A tyrosine on a strand stands out in this binding site, among loops rich in acidic side chains. The target is a DUF6292 domain-containing protein from Amycolatopsis, and the binder is an 85-residue minibinder that meets it with two helices.

Target sequence: MESGFGEAVIRGLHRYVRSVINELGIRGDAFYAQLEPTAGAYIALDRRLPDHPDQDVALVWDERYGWSVALETNSSEDLVMVAYHGLEILPSPAAVAAFTREVWATENASRSSAAPAGIRENDVTLAERLTGYLRPVMVISPHEAAGPRGSRSPSA

Starting binder: SEEEARLRRIINDIKQILRYLNERLNALENRMEERREEREEGDEEEEEEDEEDEHMYERLERLIEKPEEKLEAVEEELEEVERRQ

Predicted structure:
């Protein structure tokens, strides 16, 4: 079965990565995303880890292993992963930012540097989640900004 | 063929990455130039900002090198496949 996924999925991935950049509070001067040969993304961070003051740092996403914090080497291609998010492939942008803060606070003492196993999602599910980031944002008029009605389930 | 279609998708993906990165490189270059035109000599904060921007510029240039090399390789592969049909 063919899927017409290419443009929608890569646009969704870019939108997701942009959302992560916004949550990190950085300018996003250098980032990219790709689908081929495997889906992935790269974000240059402008902070260095205290234990590695001579190495640039990147935040990297991979369809199999999710987000990780990596040290760059001078060869521009070699990344040394120092911490993985580890819990899921496509966490919320806020969760990615929180993960990043934890790495700087603990210098990855509480996070694994080994690639996580078994968190990969199948291609169809991942594509659907990524294209979900293209969903239009609801435009709320100032008059309708009274907030949600606060509906809750009455039962526990 | 499916092999040709796959190689064309890879080529298009790489070209999109390169357009992205070159646009960011140009934007960073423009920001640095605007700051230089407004700068007073000896302003230490602006000199540090220039150094940070120059470092990011070098990182962007490194990011571009690998996709450019890969693009050349994949385009050569596509030419070989097209020759064989």
């Amino acid at each position: 079965m063919e899927s017409g996924f290419g443009e929608a999925v890569i646009r969704g991935l870019h939108r997701y990565v942009r959302s992560v950049i916004n949550e990190l509070g950085i300018r996003g001067d250098a980032f990219y995303a790709q689908l081929e040969p495997t889906a992935g993304a790269y974000i240059a961070l402008d902070r260095r880890l205290p234990d590695h003051p001579d190495q640039d740092v990147a935040l990297v996403w991979d369809e199999r292993y999710g987000w990780s914090v990596a040290l760059e080497t001078n060869s521009s291609e070699d990344l040394v992963m120092v911490a993985y998010h580890g819990l899921e492939i496509l966490p919320s942008p806020a969760a990615v930012a929180a993960f990043t803060r934890e790495v700087w606070a603990t210098e990855n003492a509480s996070r694994s540097s080994a690639a996580p196993a078994g968190i990969r999602e199948n291609d169809v599910t991942l594509a659907e989640r990524l294209t979900g980031y293209l969903r239009p944002v609801m435009v709320i008029s100032p008059h309708e900004a009274a907030g949600p009605r606060g509906s809750r389930s009455p039962s526990a | 063929s499916e092999e040709e279609a796959r190689l064309r998708r890879i080529i298009n993906d790489i070209k999109q990455i390169l357009r992205y990165l070159n646009e960011r490189l140009n934007a960073l270059e423009n920001r640095m130039e605007e700051r230089r035109e407004e700068r007073e000599e000896g302003d230490e904060e602006e000199e540090e900002e220039d150094e940070e921007d120059e470092h990011m510029y070098e990182r962007l240039e490194r990011l571009i090198e690998k996709p450019e090399e890969k693009l050349e390789a994949v385009e050569e592969e596509l030419e070989e496949v097209e020759r064989r049909q």

All structures and binding outcomes here are computed predictions, and none is measured. Each variant mutates the working design, the best binder so far, and is compared with it.

Binder R24, in the first helix, rests on target D29, near the like charge of target R18. Is R24->L predicted to bind more strongly?

Result: No, much more weakly, with no reliable pose. Leucine removes a possible repulsion, but this spot may need a polar side chain.

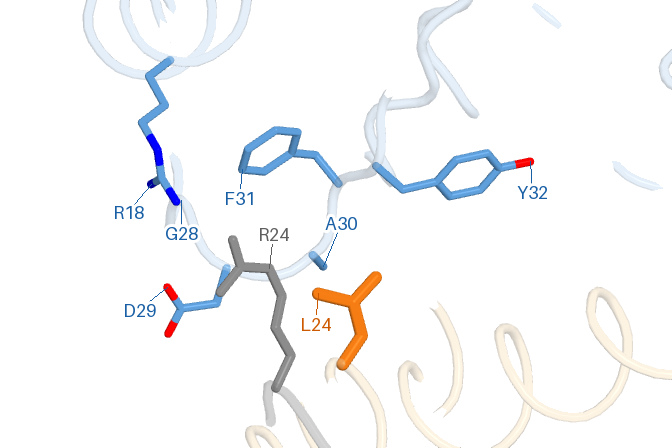
R24->L beside target R18 and D29, with the old side chain gray, the new one orange and target residues blue. Each close-up shows one of several predicted models, with close polar atoms joined by dashes; a bond that most other predictions lack is treated as absent in the text.

Binder R31 forms a salt bridge with target D29 and lies against target R27. Is R31->V predicted to retain, exceed or fall short of the working design's binding?

Result: It falls short. Valine makes no lasting contact, and binder I10 and M56 each lose one. The missing salt bridge is a likely cause.

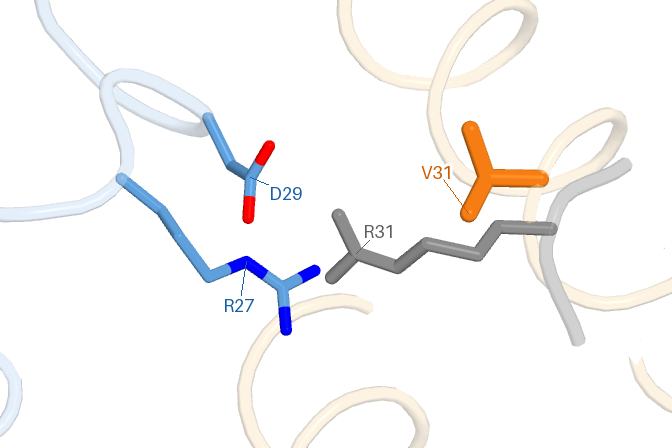
R31->V beside target R27 and D29.

In the second helix, binder L60 touches target A30, while P67 has no stable partner. Is predicted binding lower or higher after L60->I/P67->F?

Result: Much higher, and this becomes the working design. I60 reaches target D29 as well as A30, and F67 meets the strand tyrosine, Y32. Added packing or relief from a helix-straining proline may help, but neither mutation can be credited alone.

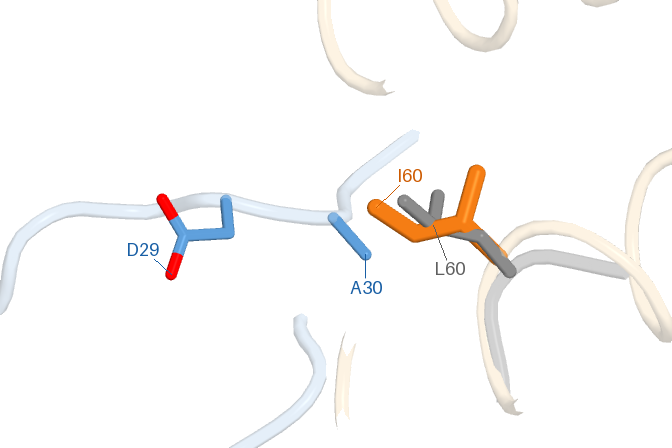
L60->I beside target D29 and A30.

Binder L28 grazes target D29, and M56 lies against target D29, A44 and D46. What binding outcome is expected for L28->N/M56->K?

Result: Likely impaired. N28 has no lasting contact, and K56 pairs with D46 but sits near the positive target R27. The new salt bridge may not repay the lost nonpolar packing.

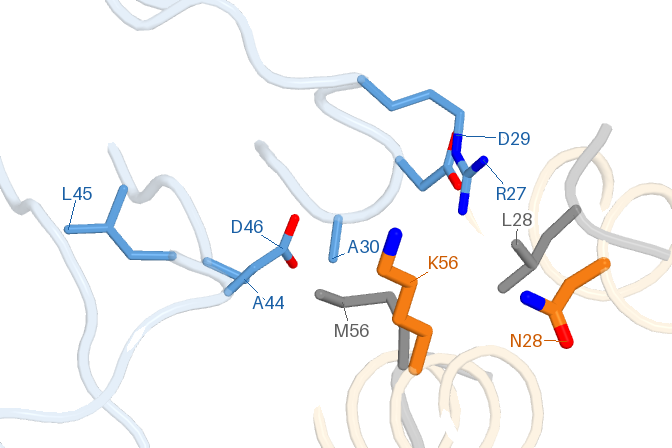
L28->N/M56->K near target R27, D29, A44 and D46.

Binder R6 now has no stable partner, and R24 rests on target D29. Could R6->Q/R24->Q boost predicted affinity?

Result: Yes, and both mutations are kept. Q24 still touches D29 and hydrogen-bonds to the backbone of target F31. Q6 brushes target E36, which binder R9 now contacts. A neutral amide may suit position 24, though the two effects cannot be separated.

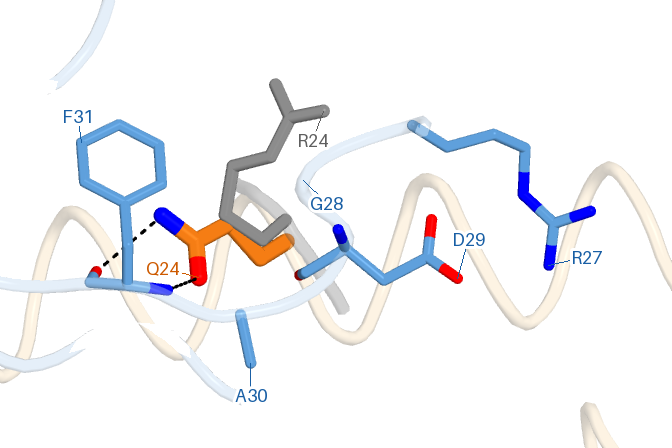
R24->Q beside target D29 and F31.

Binder R59 forms salt bridges with target D56 and E72, hydrogen-bonds to the target backbone at L45 and V57, and touches A44. Is R59->N predicted to be a stronger binder?

Result: No, far weaker, and no dependable pose emerges. Short, neutral asparagine probably cannot span that network.

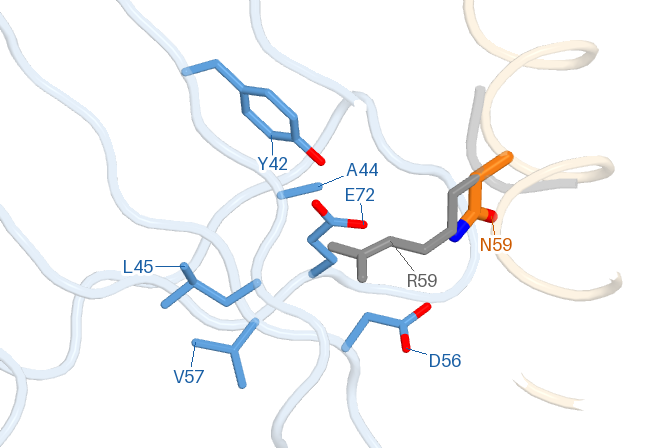
R59->N laid onto the earlier pose, near target L45, D56, V57 and E72.

Binder R31 pairs with target D29, and L63 sits against target Y42. Does R31->K/L63->K retain, exceed or fall short of the working design's predicted binding?

Result: It falls far short, with the placement left uncertain. K31 conserves a charge, whereas K63 introduces one at a nonpolar contact, making it the likelier but unproven culprit.

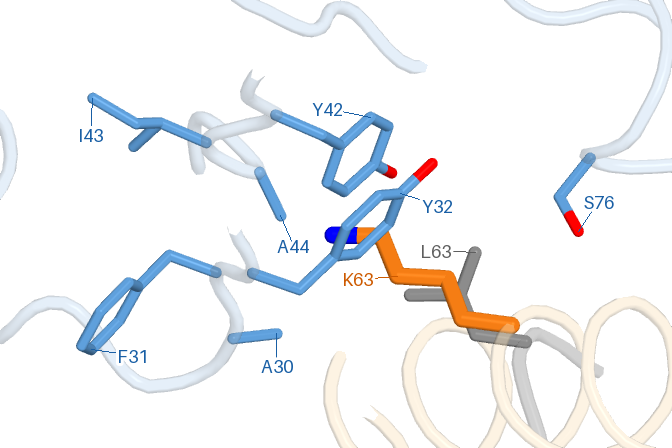
L63->K laid onto the earlier pose, near target Y32, Y42 and A44.

Binder Q6 brushes target E36, and M56 contacts target D29, A44 and D46. Is modelled binding lower or higher after Q6->Y/M56->Y?

Result: Lower. Y6 only skims target E36 and P37, while Y56 touches R27 and D29 but leaves A44 and D46. New polar contacts form elsewhere, but binder Q24 loses its backbone hydrogen bond. The ring may fit less well than flexible methionine.

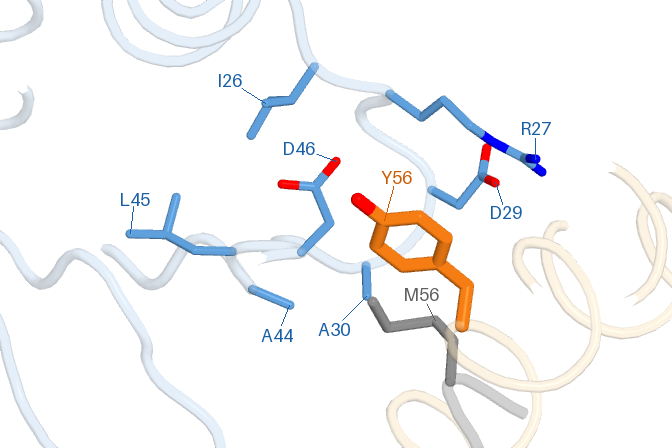
M56->Y near target R27, D29, A44 and D46.

Binder L28 makes only glancing contact with target D29. What is the expected binding outcome of L28->I?

Result: Likely comparable, so leucine stays. I28 packs against D29 and binder Y20 gains a backbone hydrogen bond to target G28, but Q24 loses its own to target F31, and packing on E36 thins. These changes may cancel.

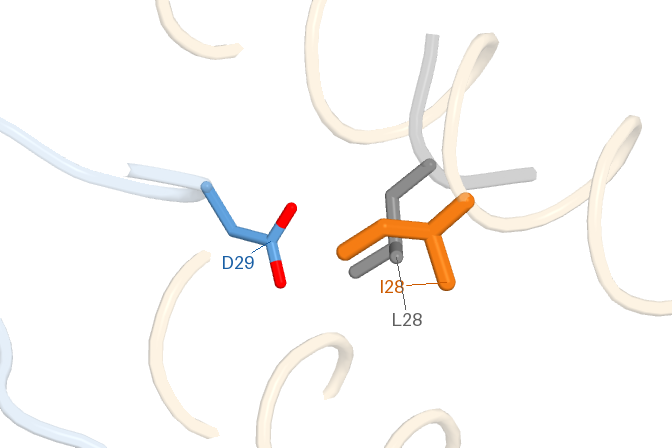
L28->I beside target D29.

Binder H55 hydrogen-bonds to target R48 and D56. Could H55->K raise predicted affinity?

Result: No, it likely reduces it. K55 finds no stable partner, and binder R59 loses its salt bridge to D56. Histidine can both donate and accept hydrogen bonds, which may suit this oppositely charged pair better than lysine.

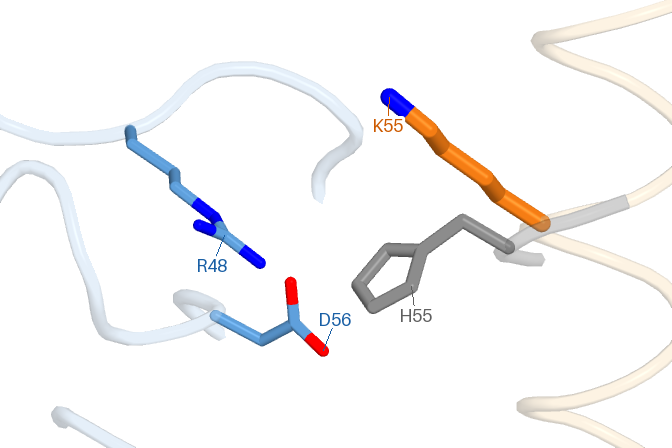
H55->K beside target R48 and D56.

Binder I60 touches target A30, and F67 touches target Y32. Is I60->P/F67->Y predicted to bind more strongly?

Result: No, far more weakly, with no trustworthy pose. A mid-helix proline could distort the binding face, though the added hydroxyl at 67 may also contribute.

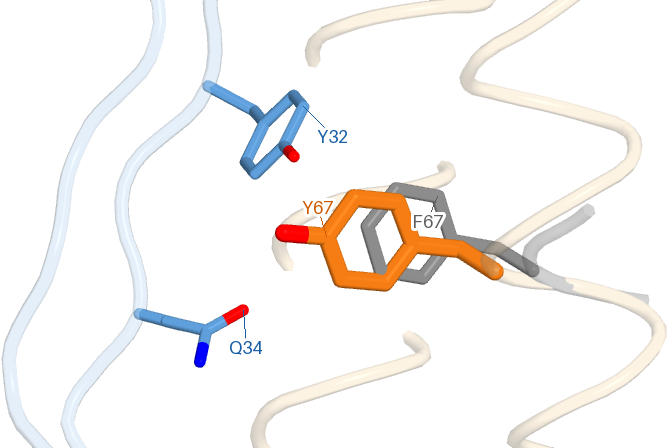
F67->Y laid onto the earlier pose, near target Y32 and Q34.

Binder R59 bridges target D56 and E72, while binder E69 has no lasting contact. Is R59->Y/E69->N expected to retain, exceed or fall short of current binding?

Result: It falls far short and has no settled pose. Tyrosine cannot form arginine's salt bridges, and the earlier asparagine result also points to position 59.

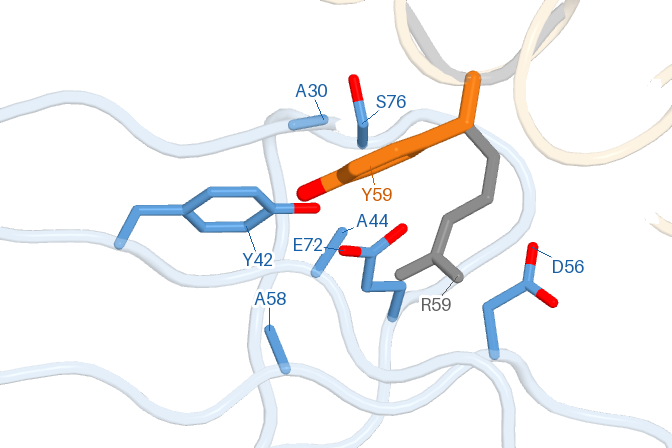
R59->Y laid onto the earlier pose, near target Y42, D56 and E72.

Binder R31 pairs with target D29, and F67 rests on target Y32. Is predicted binding lower or higher after R31->Y/F67->Y?

Result: Much lower, without a reliable pose. Losing the charge at 31 probably hurts, as it seemed to with valine. Y67 appears in two heavy losses, but never alone.

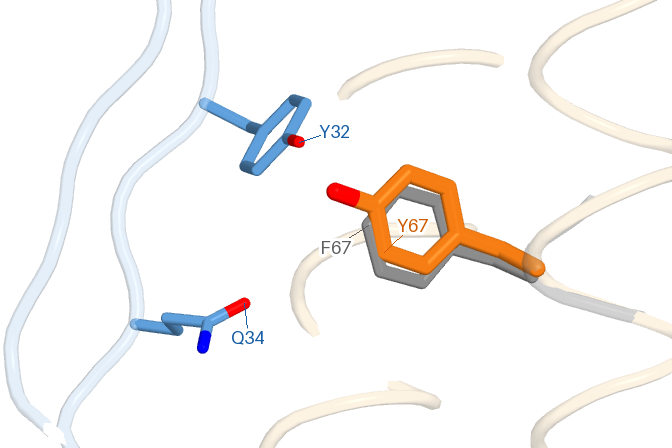
F67->Y laid onto the earlier pose, beside target Y32 and Q34.

Binder I17 and F67, one from each helix, both lean on target Y32. What binding outcome is expected for I17->T/F67->L?

Result: Likely much impaired. T17 still touches Y32, but L67 has no stable contact. Thinning the nonpolar cover on both sides of the ring may be too costly.

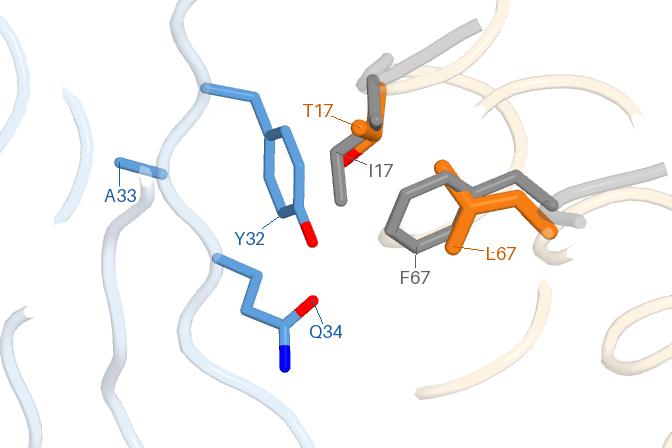
I17->T/F67->L around target Y32 and Q34.

Binder R9 forms a salt bridge with target E36, and I17 contacts target Y32. Could R9->W/I17->Y boost modelled affinity?

Result: No, it likely reduces it sharply, and the binder shifts. W9 meets target E7, while Y17 hydrogen-bonds to target H14 and touches F31. Binder D13 loses its backbone hydrogen bonds to target L35 and E36. The bulky rings may push the first helix out of place.

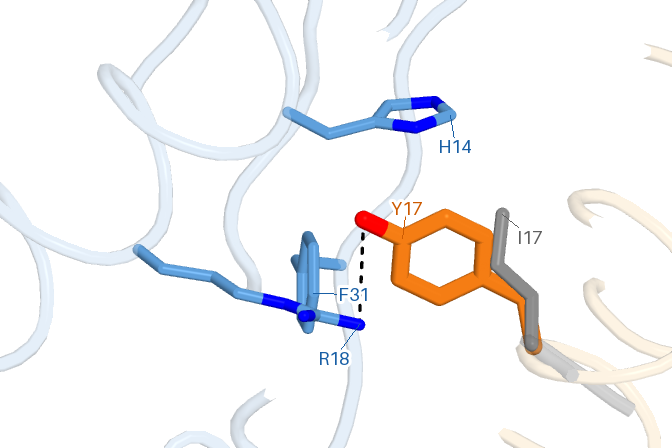
I17->Y near target H14, R18 and F31, with the old binder laid onto the new pose.

Binder Y20 lies against H14, on a target helix. Is Y20->L predicted to be a stronger binder?

Result: Yes, stronger, and it becomes the working design. L20 packs against target F31 and Y32, although binder R62 loses a salt bridge to target D56. The smaller nonpolar side chain probably fits this aromatic stretch of strand better.

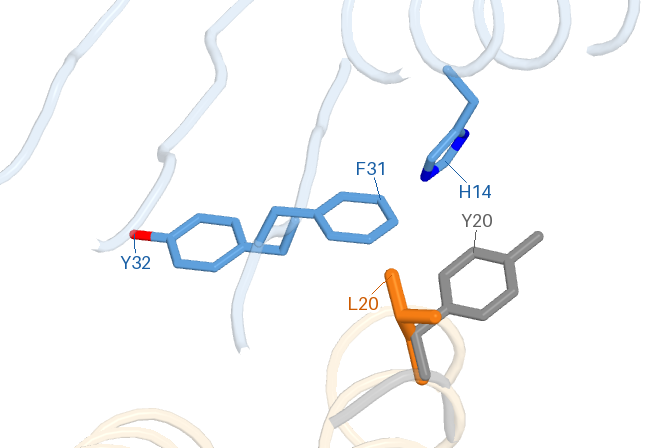
Y20->L near target H14, F31 and Y32.

Binder R31 still pairs with target D29 and lies against R27. Does R31->K retain, exceed or fall short of the working design's predicted binding?

Result: It retains it, and arginine stays. K31 keeps the salt bridge without packing on R27, so charge seems to be what counts. This strengthens the suspicion that K63 caused the earlier paired loss.

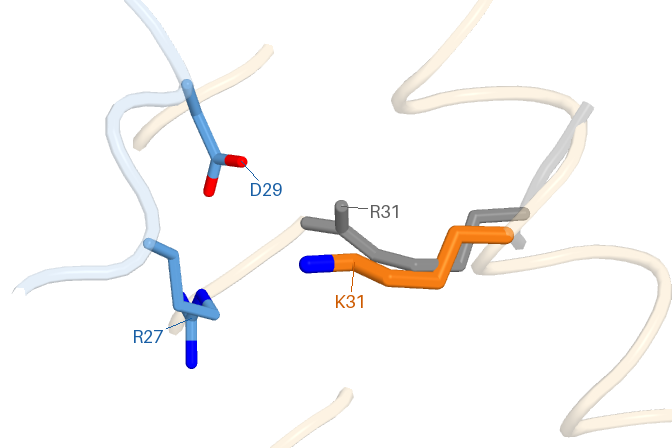
R31->K beside target R27 and D29.

Binder F67 rests on target Y32. Is predicted binding lower or higher after F67->L?

Result: Neither; it is essentially the same, and phenylalanine stays. L67 loses the contact, while binder R62 regains its salt bridge to target D56. The ring seems dispensable here. That points to T17 in the earlier pair, although L20 may now compensate at Y32.

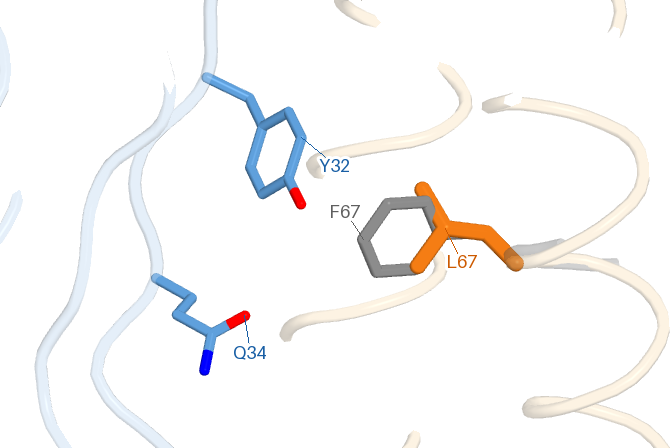
F67->L near target Y32 and Q34.

The best design carries R6->Q/Y20->L/R24->Q/L60->I/P67->F. It is predicted to bind far better than the start, with a confidently modelled interface.

Final binder: SEEEAQLRRIINDIKQILRLLNEQLNALENRMEERREEREEGDEEEEEEDEEDEHMYERIERLIEKFEEKLEAVEEELEEVERRQ

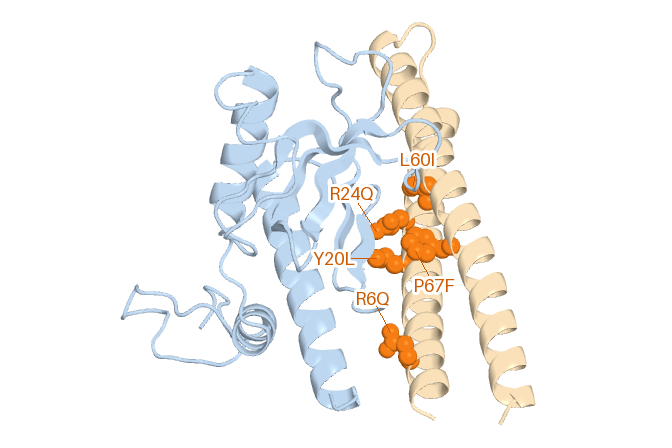
The final complex, with the target pale blue, the binder pale orange and side chains that differ from the start as orange spheres.

The predictions favor arginine at binder position 59, reaching target D56, E72 and nearby backbone, supported by histidine at 55 beside target R48 and D56. Position 31 does best with a positive charge, arginine or lysine, for target D29. Along the target's F31 and Y32, the predictions favor leucine at 20 and, on paired evidence, isoleucine at 17 and glutamine at 24. Position 67 accepts phenylalanine or leucine. The best design also has nonpolar M56, I60 and L63 against target A44, A30 and Y42, with R9 and D13 holding the target's E36 loop.

The predictions argue against replacing R59, removing the charge at 31, or placing leucine at 24 or lysine at 55. Less certainly, because they come only in pairs, they disfavor threonine or tyrosine at 17, tryptophan at 9, lysine or tyrosine at 56, proline at 60, lysine at 63 and tyrosine at 67.